Interviewer: The target is a Clp R domain-containing protein from Thermomonosporaceae.

Its sequence: MTMFGRFSPAARSAVLRAADLAATAARPRIGTEFLLLALCEDAHVRPALHRQGVTRARVQAAITEALGAPRPYEEGELLAALGIDLAEVRRRARAVAPGPGRAWELRRSPLWPLRVAVTGPGRDLPFTGGGRKVLEVALWRGRRDGRVPAGPGDLLHGILADSHSNAARVLRHLGARPCALVAALEHPDAA

The starting binder, a 63-residue minibinder: MEELEVALHNAMSRKGDFSDLFDDLLDRDPNLSPEIIEEFAAIMKELDEEIDRIQEAILRARR

Computed backbone of the complex, before any changes:
Amino acid sequence: MTMFGRFSPAARSAVLRAADLAATAARPRIGTEFLLLALCEDAHVRPALHRQGVTRARVQAAITEALGAPRPYEEGELLAALGIDLAEVRRRARAVAPGPGRAWELRRSPLWPLRVAVTGPGRDLPFTGGGRKVLEVALWRGRRDGRVPAGPGDLLHGILADSHSNAARVLRHLGARPCALVAALEHPDAA
Amino acid sequence: MEELEVALHNAMSRKGDFSDLFDDLLDRDPNLSPEIIEEFAAIMKELDEEIDRIQEAILRARR
Repeated sequence: MTMFGRFSPAARSAVLRAADLAATAARPRIGTEFLLLALCEDAHVRPALHRQGVTRARVQAAITEALGAPRPYEEGELLAALGIDLAEVRRRARAVAPGPGRAWELRRSPLWPLRVAVTGPGRDLPFTGGGRKVLEVALWRGRRDGRVPAGPGDLLHGILADSHSNAARVLRHLGARPCALVAALEHPDAA
Repeated sequence: MEELEVALHNAMSRKGDFSDLFDDLLDRDPNLSPEIIEEFAAIMKELDEEIDRIQEAILRARR
């Protein structure tokens, strides 16, 4: 059983959304900011996030503003100046090589445990080290506190446990306070 | 107990950093030899074992 089997269906859906969001943003890996973005649409934690001003739209904008867009001038600056989007060409090449299933799937990476990834059309999309840590902290919290499977609240706690992650930078950019988010999770309106 | 939770956080961060290092290496050299991959896997196993020991110590302290 993969580590994803230890997550609830809602948490697995959030992970799949994060992969899709990162891929749509042409990112090579799933960062913590995309896990946060995916959680903004999760029914279990969205109310707590929303009450603290952490909405999908604001998180999406903050990802661009606080973290910056991918830096095209490092790899494709010359090509971009010529109207060639190298990242888009690579994405299209991977996307048009359809593998089994056209959606993102939670299968064990061939390089597990060195790499934790979500399987998608034509490729695996690995997590960043920070993103992987969020997953592992969430599973630990579920195990420690007797919540099995781990849920979306555990994922959010995993994000909040790392003040140096991209998700933490996004939250600071929005003026959201981790302590207020923790309190909101512990006193949910939708219980 | 708080010291164990800090140790766990640090061990998980080291594992994440190691994972990023492996991904960076693989991006630079996608044809890594199986021998090198096995060496990285052995280090990852040691990191996982350290994390497991800390987690077990926390569970014992809470019970």

Where do they meet?

Designer: The binder's two helices cover a helical target surface bearing Arg132, Lys133, Glu136, Trp140 and Arg144, plus loops bearing Arg29, Leu111, Leu114 and Arg115. All structures and binding effects here are computed, not observed.

Interviewer: Is S19R+F40Y favourable or unfavourable for binding?

Designer: Strongly unfavourable, by prediction. In the reference, our best design so far, Ser19 grazes target Leu114 and Arg132, and Phe40 rests against Leu114. The variant has no reliable pose. Arginine may be repelled by Arg132, or tyrosine's hydroxyl may suit the greasy contact poorly.

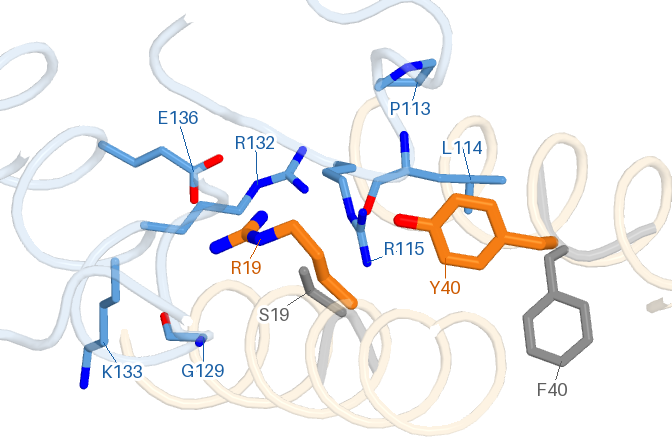
S19R+F40Y overlaid on the earlier pose near target Leu114 and Arg132, with old side chains gray, new ones orange and target residues blue. In every panel, a dashed line is a polar contact in that particular model; some don't hold up in repeat predictions, and the text doesn't count them.

Interviewer: Does S13P+R63V help or hurt?

Designer: It is predicted to hurt badly, leaving no dependable pose. Ser13 hydrogen-bonds to target Lys133, while Arg63 has no steady contact. Proline removes that hydroxyl and probably disrupts the first helix.

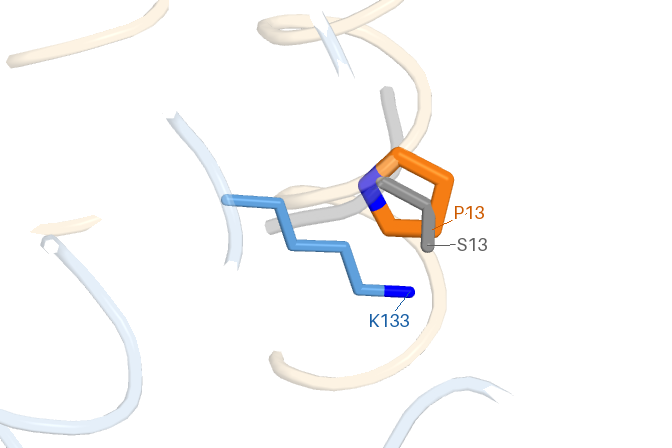
S13P beside target Lys133.

Interviewer: With K15R+D24R, is binding tightened or loosened?

Designer: Loosened, in the model. Arg15 keeps lysine's salt bridge to target Glu136 but presses against the like-charged Arg132. Arg24 forfeits aspartate's salt bridge to target Arg29. Either may be poorly suited to these positive neighbours.

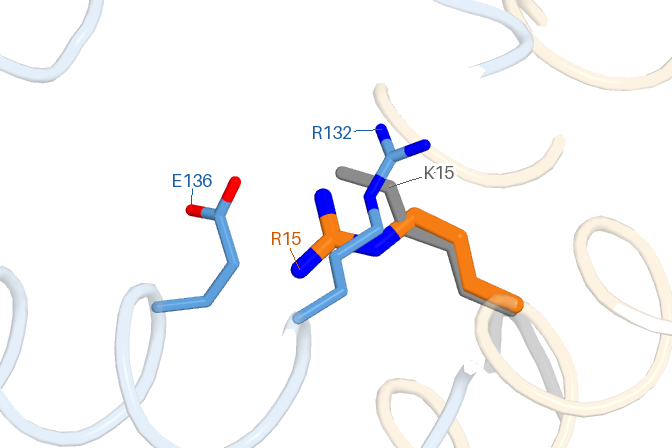
K15R beside target Arg132 and Glu136.

Interviewer: Would R62D be worth keeping?

Designer: Not especially; predicted binding barely changes. Arg62 pairs with target Asp145 but lies against the positive Arg144. Asp62 pairs with Arg144 instead, apparently an even trade.

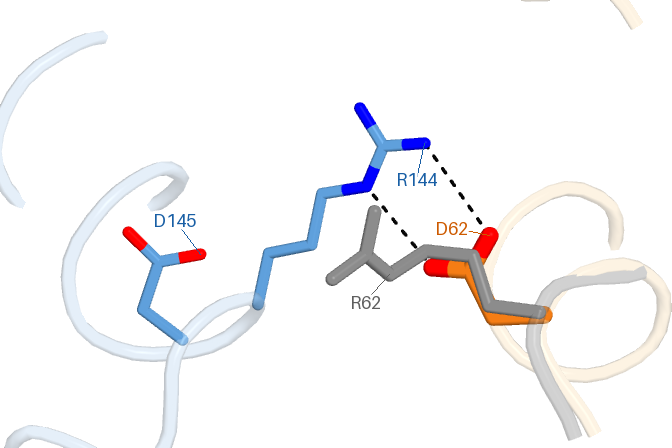
R62D beside target Arg144 and Asp145.

Interviewer: Is H9N+M12F worse at binding than the reference?

Designer: No, it is predicted to be better, and becomes the reference. Asn9 preserves histidine's hydrogen bond to target Lys133. Phe12 keeps methionine's contacts with Lys133 and Glu136 and also reaches Val137 and Trp140. The ring plausibly fills a hydrophobic patch, though neither mutation is tested alone.

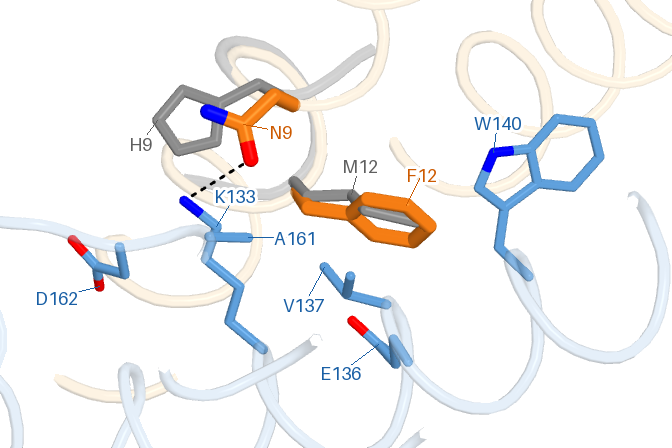
H9N+M12F among target Lys133, Glu136, Val137 and Trp140.

Interviewer: On this new reference, is R62D favourable?

Designer: It again looks neutral in the model. The pose shifts, but the salt bridge moves from target Asp145 to Arg144 as before, so either charge seems to find a partner.

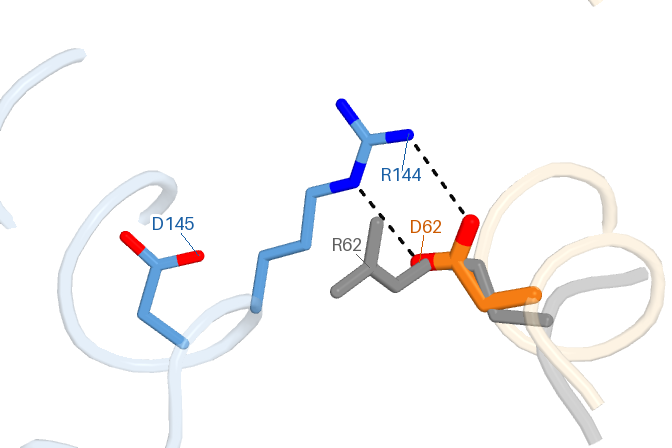
R62D near target Arg144 and Asp145.

Interviewer: How do you rate N9H+R62A?

Designer: It hurts predicted binding. His9 still hydrogen-bonds to target Lys133, while Ala62 loses touch with Arg144 and Asp145. That loss may matter, or asparagine may simply fit position 9 better.

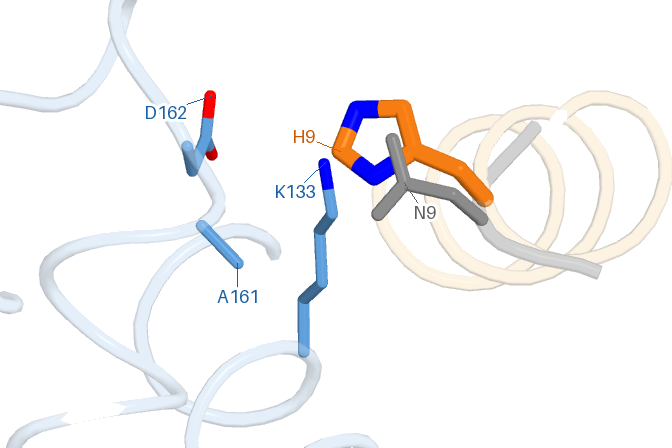
N9H near target Lys133 and Ala161.

Interviewer: Does L59A+R62Q tighten or loosen binding?

Designer: It loosens it greatly, by the look of the model. Leu59 lies against target Trp140, which alanine cannot reach. Gln62 loses the Asp145 salt bridge and only brushes Arg144. Since position 62 tolerates a charge reversal, I suspect the missing leucine.

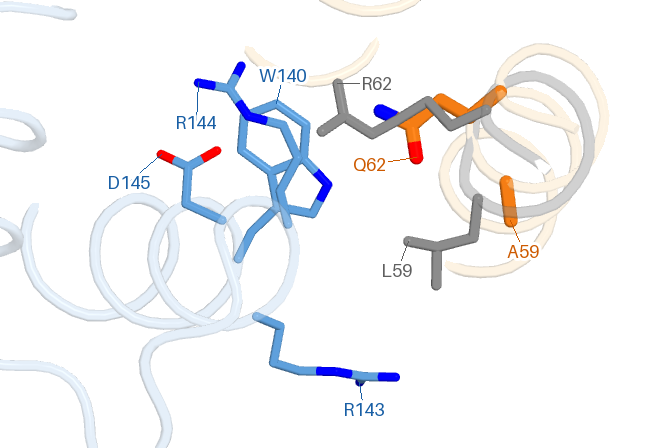
L59A+R62Q near target Trp140, Arg144 and Asp145.

Interviewer: Is F18L+S19L worth adopting?

Designer: No, predicted binding declines sharply. Leu18 loses phenylalanine's faint contact with target Leu114. Leu19 meets Leu114 and Arg132 but gives up the reference serine's hydrogen bond to the Leu114 backbone. The pose shifts, and binder Phe22 and Met44 lose contacts with that loop, perhaps because position 19 has little room.

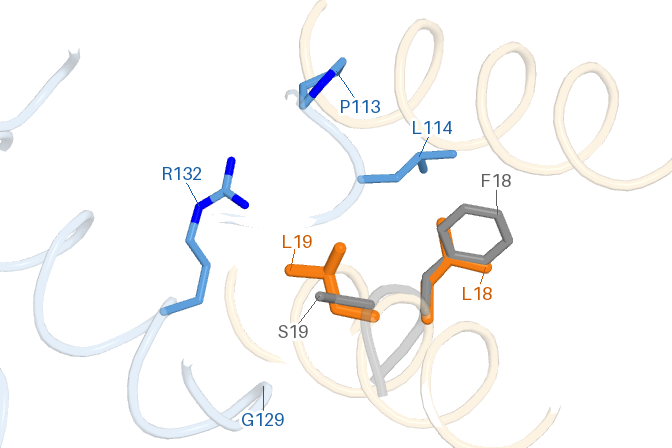
F18L+S19L near target Leu114 and Arg132.

Interviewer: Does D23E bind worse than the reference?

Designer: No, better by prediction, so it is carried forward. Glu23 retains aspartate's salt bridge to target Arg115 and its contact with Arg29, and also reaches Pro126. The extra methylene probably explains the gain, which comes despite Ser19 losing its backbone hydrogen bond.

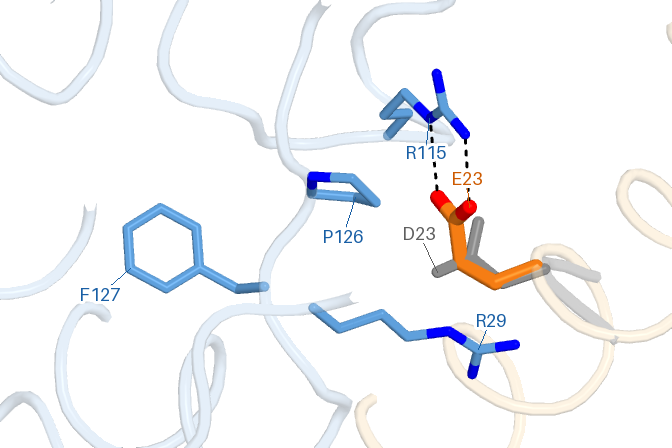
D23E among target Arg29, Arg115 and Pro126.

Interviewer: Is L8A+F12V favourable or unfavourable?

Designer: Very unfavourable, as modelled. Ala8 loses leucine's contact with target Trp140. Val12 touches only Lys133, giving up Glu136, Val137 and Trp140. Shrinking both side chains probably leaves this hydrophobic patch poorly covered.

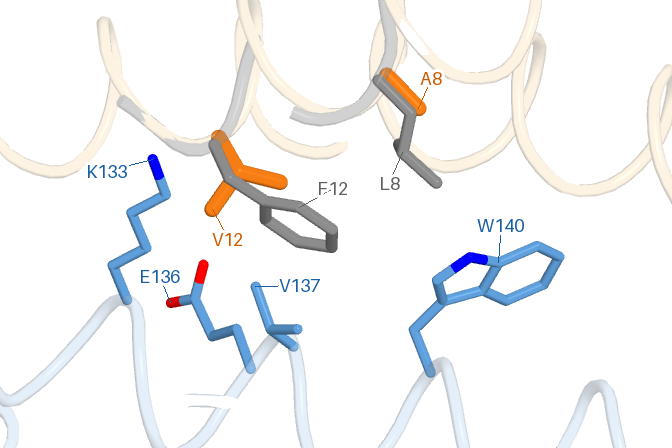
L8A+F12V facing target Lys133, Glu136, Val137 and Trp140.

Interviewer: What about M1S+L32P: helpful, harmful or neutral?

Designer: It helps predicted binding and becomes the reference. Both positions lie in binder loops, without steady target contact before or after. Asn9 gains a hydrogen bond to the backbone of target Ala161, but the contacts don't explain how these mutations help.

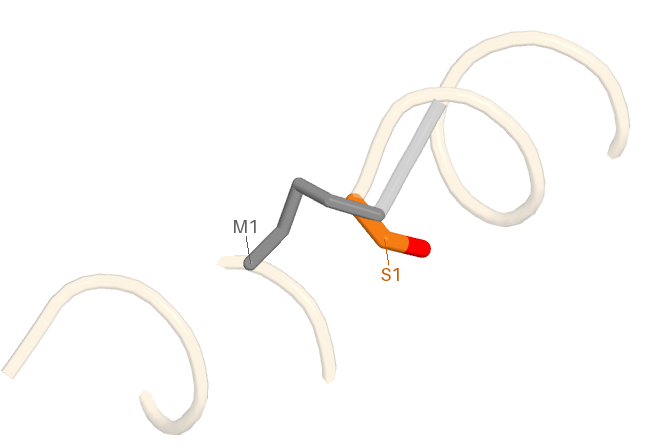
M1S, with the old binder overlaid on the new pose and no target residue close enough to draw.

Interviewer: Is binding tighter or looser with D24N+R28T?

Designer: Seemingly neither, in the model, so the reference stays. Asn24 replaces the salt bridge to target Arg29 with a hydrogen bond, which may suffice. Position 28 has no steady contact either way.

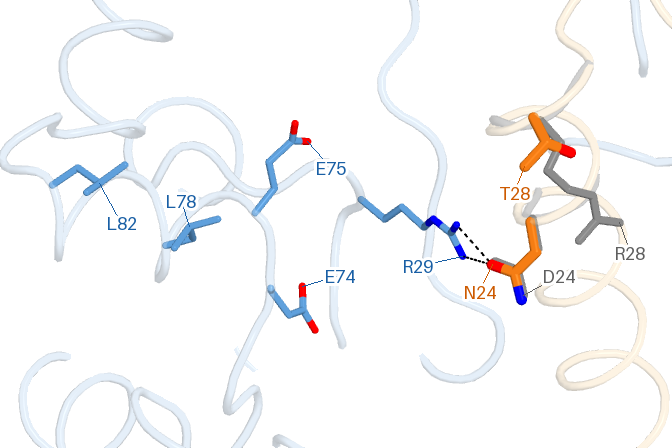
D24N+R28T near target Arg29.

Interviewer: Would you keep N9R+K15H?

Designer: No, predicted binding falls steeply, and no trustworthy pose emerges. Asn9 hydrogen-bonds to target Lys133 and Ala161, and Lys15 pairs with Glu136. Arginine could be repelled by Lys133, while the shorter, mostly neutral histidine is a poor partner for Glu136.

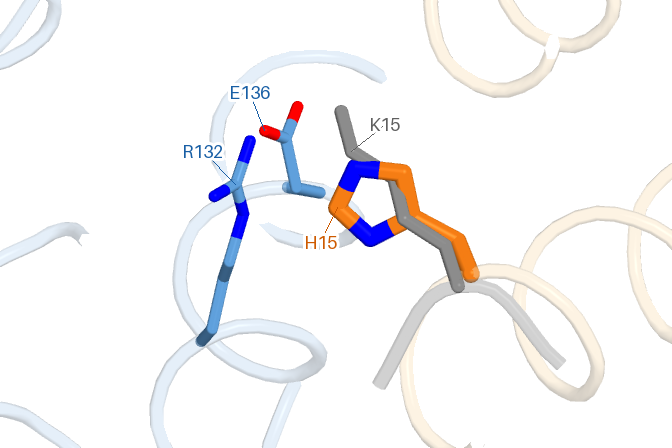
K15H near target Arg132 and Glu136.

Interviewer: Is D27N worse than the reference?

Designer: No, it is predicted to be equivalent, and isn't adopted. Asn27 gives up the salt bridge and merely skims target Arg29. Binder Asp20 and Asp24 remain nearby and may be enough for that arginine.

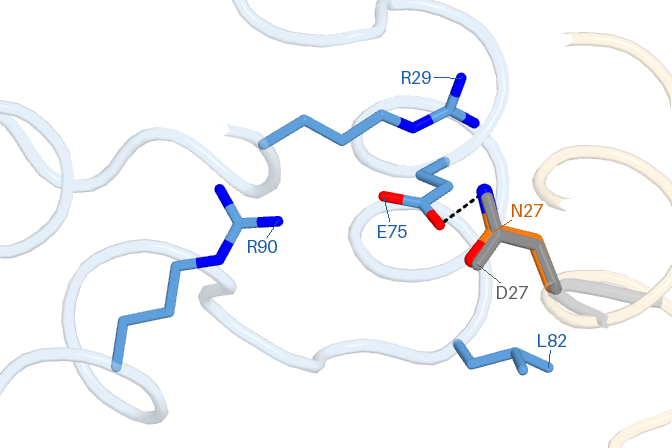
D27N near target Arg29.

Interviewer: Is L26I+R62I favourable?

Designer: It looks neutral by prediction. Position 26 exchanges contact with target Leu111 for a glancing one with Arg115. Ile62 loses the Asp145 salt bridge but also the repulsion from Arg144, which it just brushes; those effects may cancel.

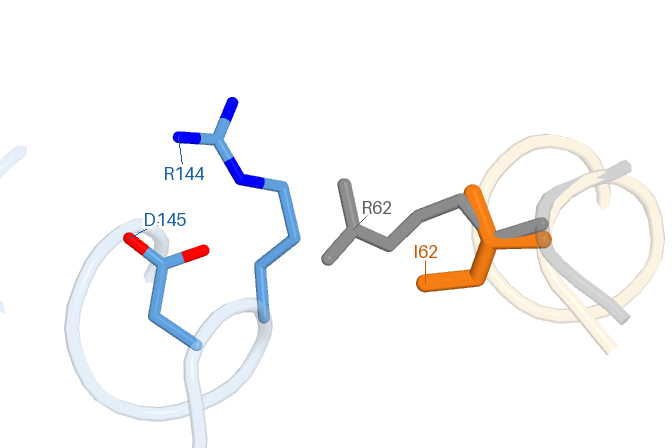
R62I near target Arg144 and Asp145.

Interviewer: And your rating of E23N+E39A?

Designer: Neutral, as computed. Asn23 loses contact with target Arg29 and turns the Arg115 salt bridge into a hydrogen bond, but still touches Pro126. Position 39 has no steady contact before or after. Meeting Pro126 may therefore matter more than charge.

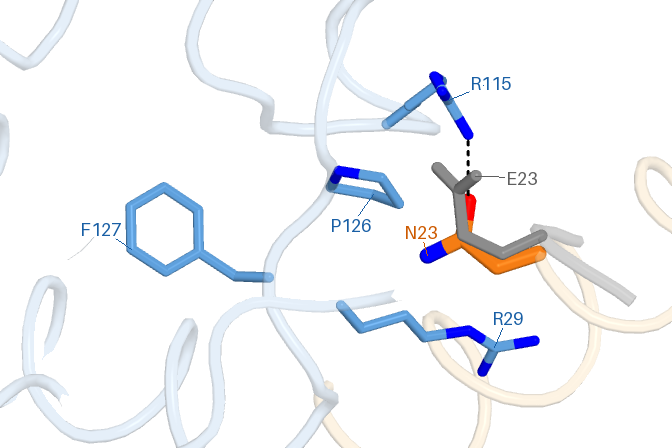
E23N near target Arg29, Arg115 and Pro126.

Interviewer: Which design is best overall?

Designer: The one carrying M1S+H9N+M12F+D23E+L32P. It is predicted to bind far better than the start, with a confidently modelled interface.

Its sequence: SEELEVALNNAFSRKGDFSDLFEDLLDRDPNPSPEIIEEFAAIMKELDEEIDRIQEAILRARR

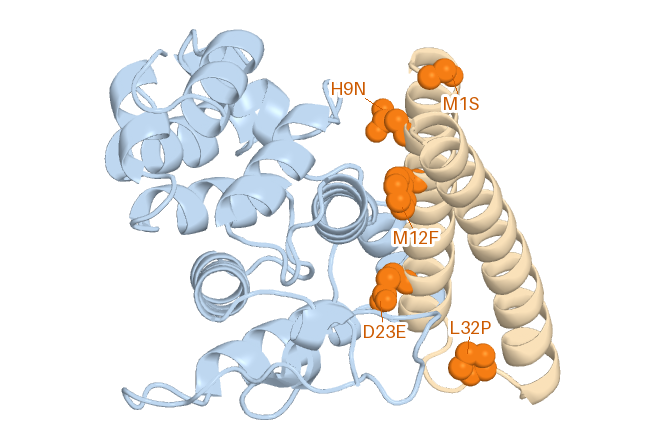
The final complex, with the target pale blue, the binder pale orange and side chains that differ from the start as orange spheres.

Interviewer: What does this target want from a binder?

Designer: The predictions favour substantial hydrophobic side chains around target Trp140, supplied by binder Leu8, Phe12, Ile58 and Leu59. Binder Phe22, Phe40 and Met44 cover the target's Leu114 loop.

Around those patches, they favour polar partners: Asn9 and Ser13 for target Lys133, Lys15 for Glu136, and Glu5 for Arg144. Position 23 does best with a polar side chain meeting both Arg115 and Pro126. Acidic residues face Arg29, though position 24 or 27 tolerates asparagine. Position 62 accepts either charge or isoleucine.

They argue against shrinking the side chains around Trp140, proline within the first helix, bulk at position 19, and new arginines facing the target's positive residues. Those cautions come from paired mutations, so blame for any single one remains an inference.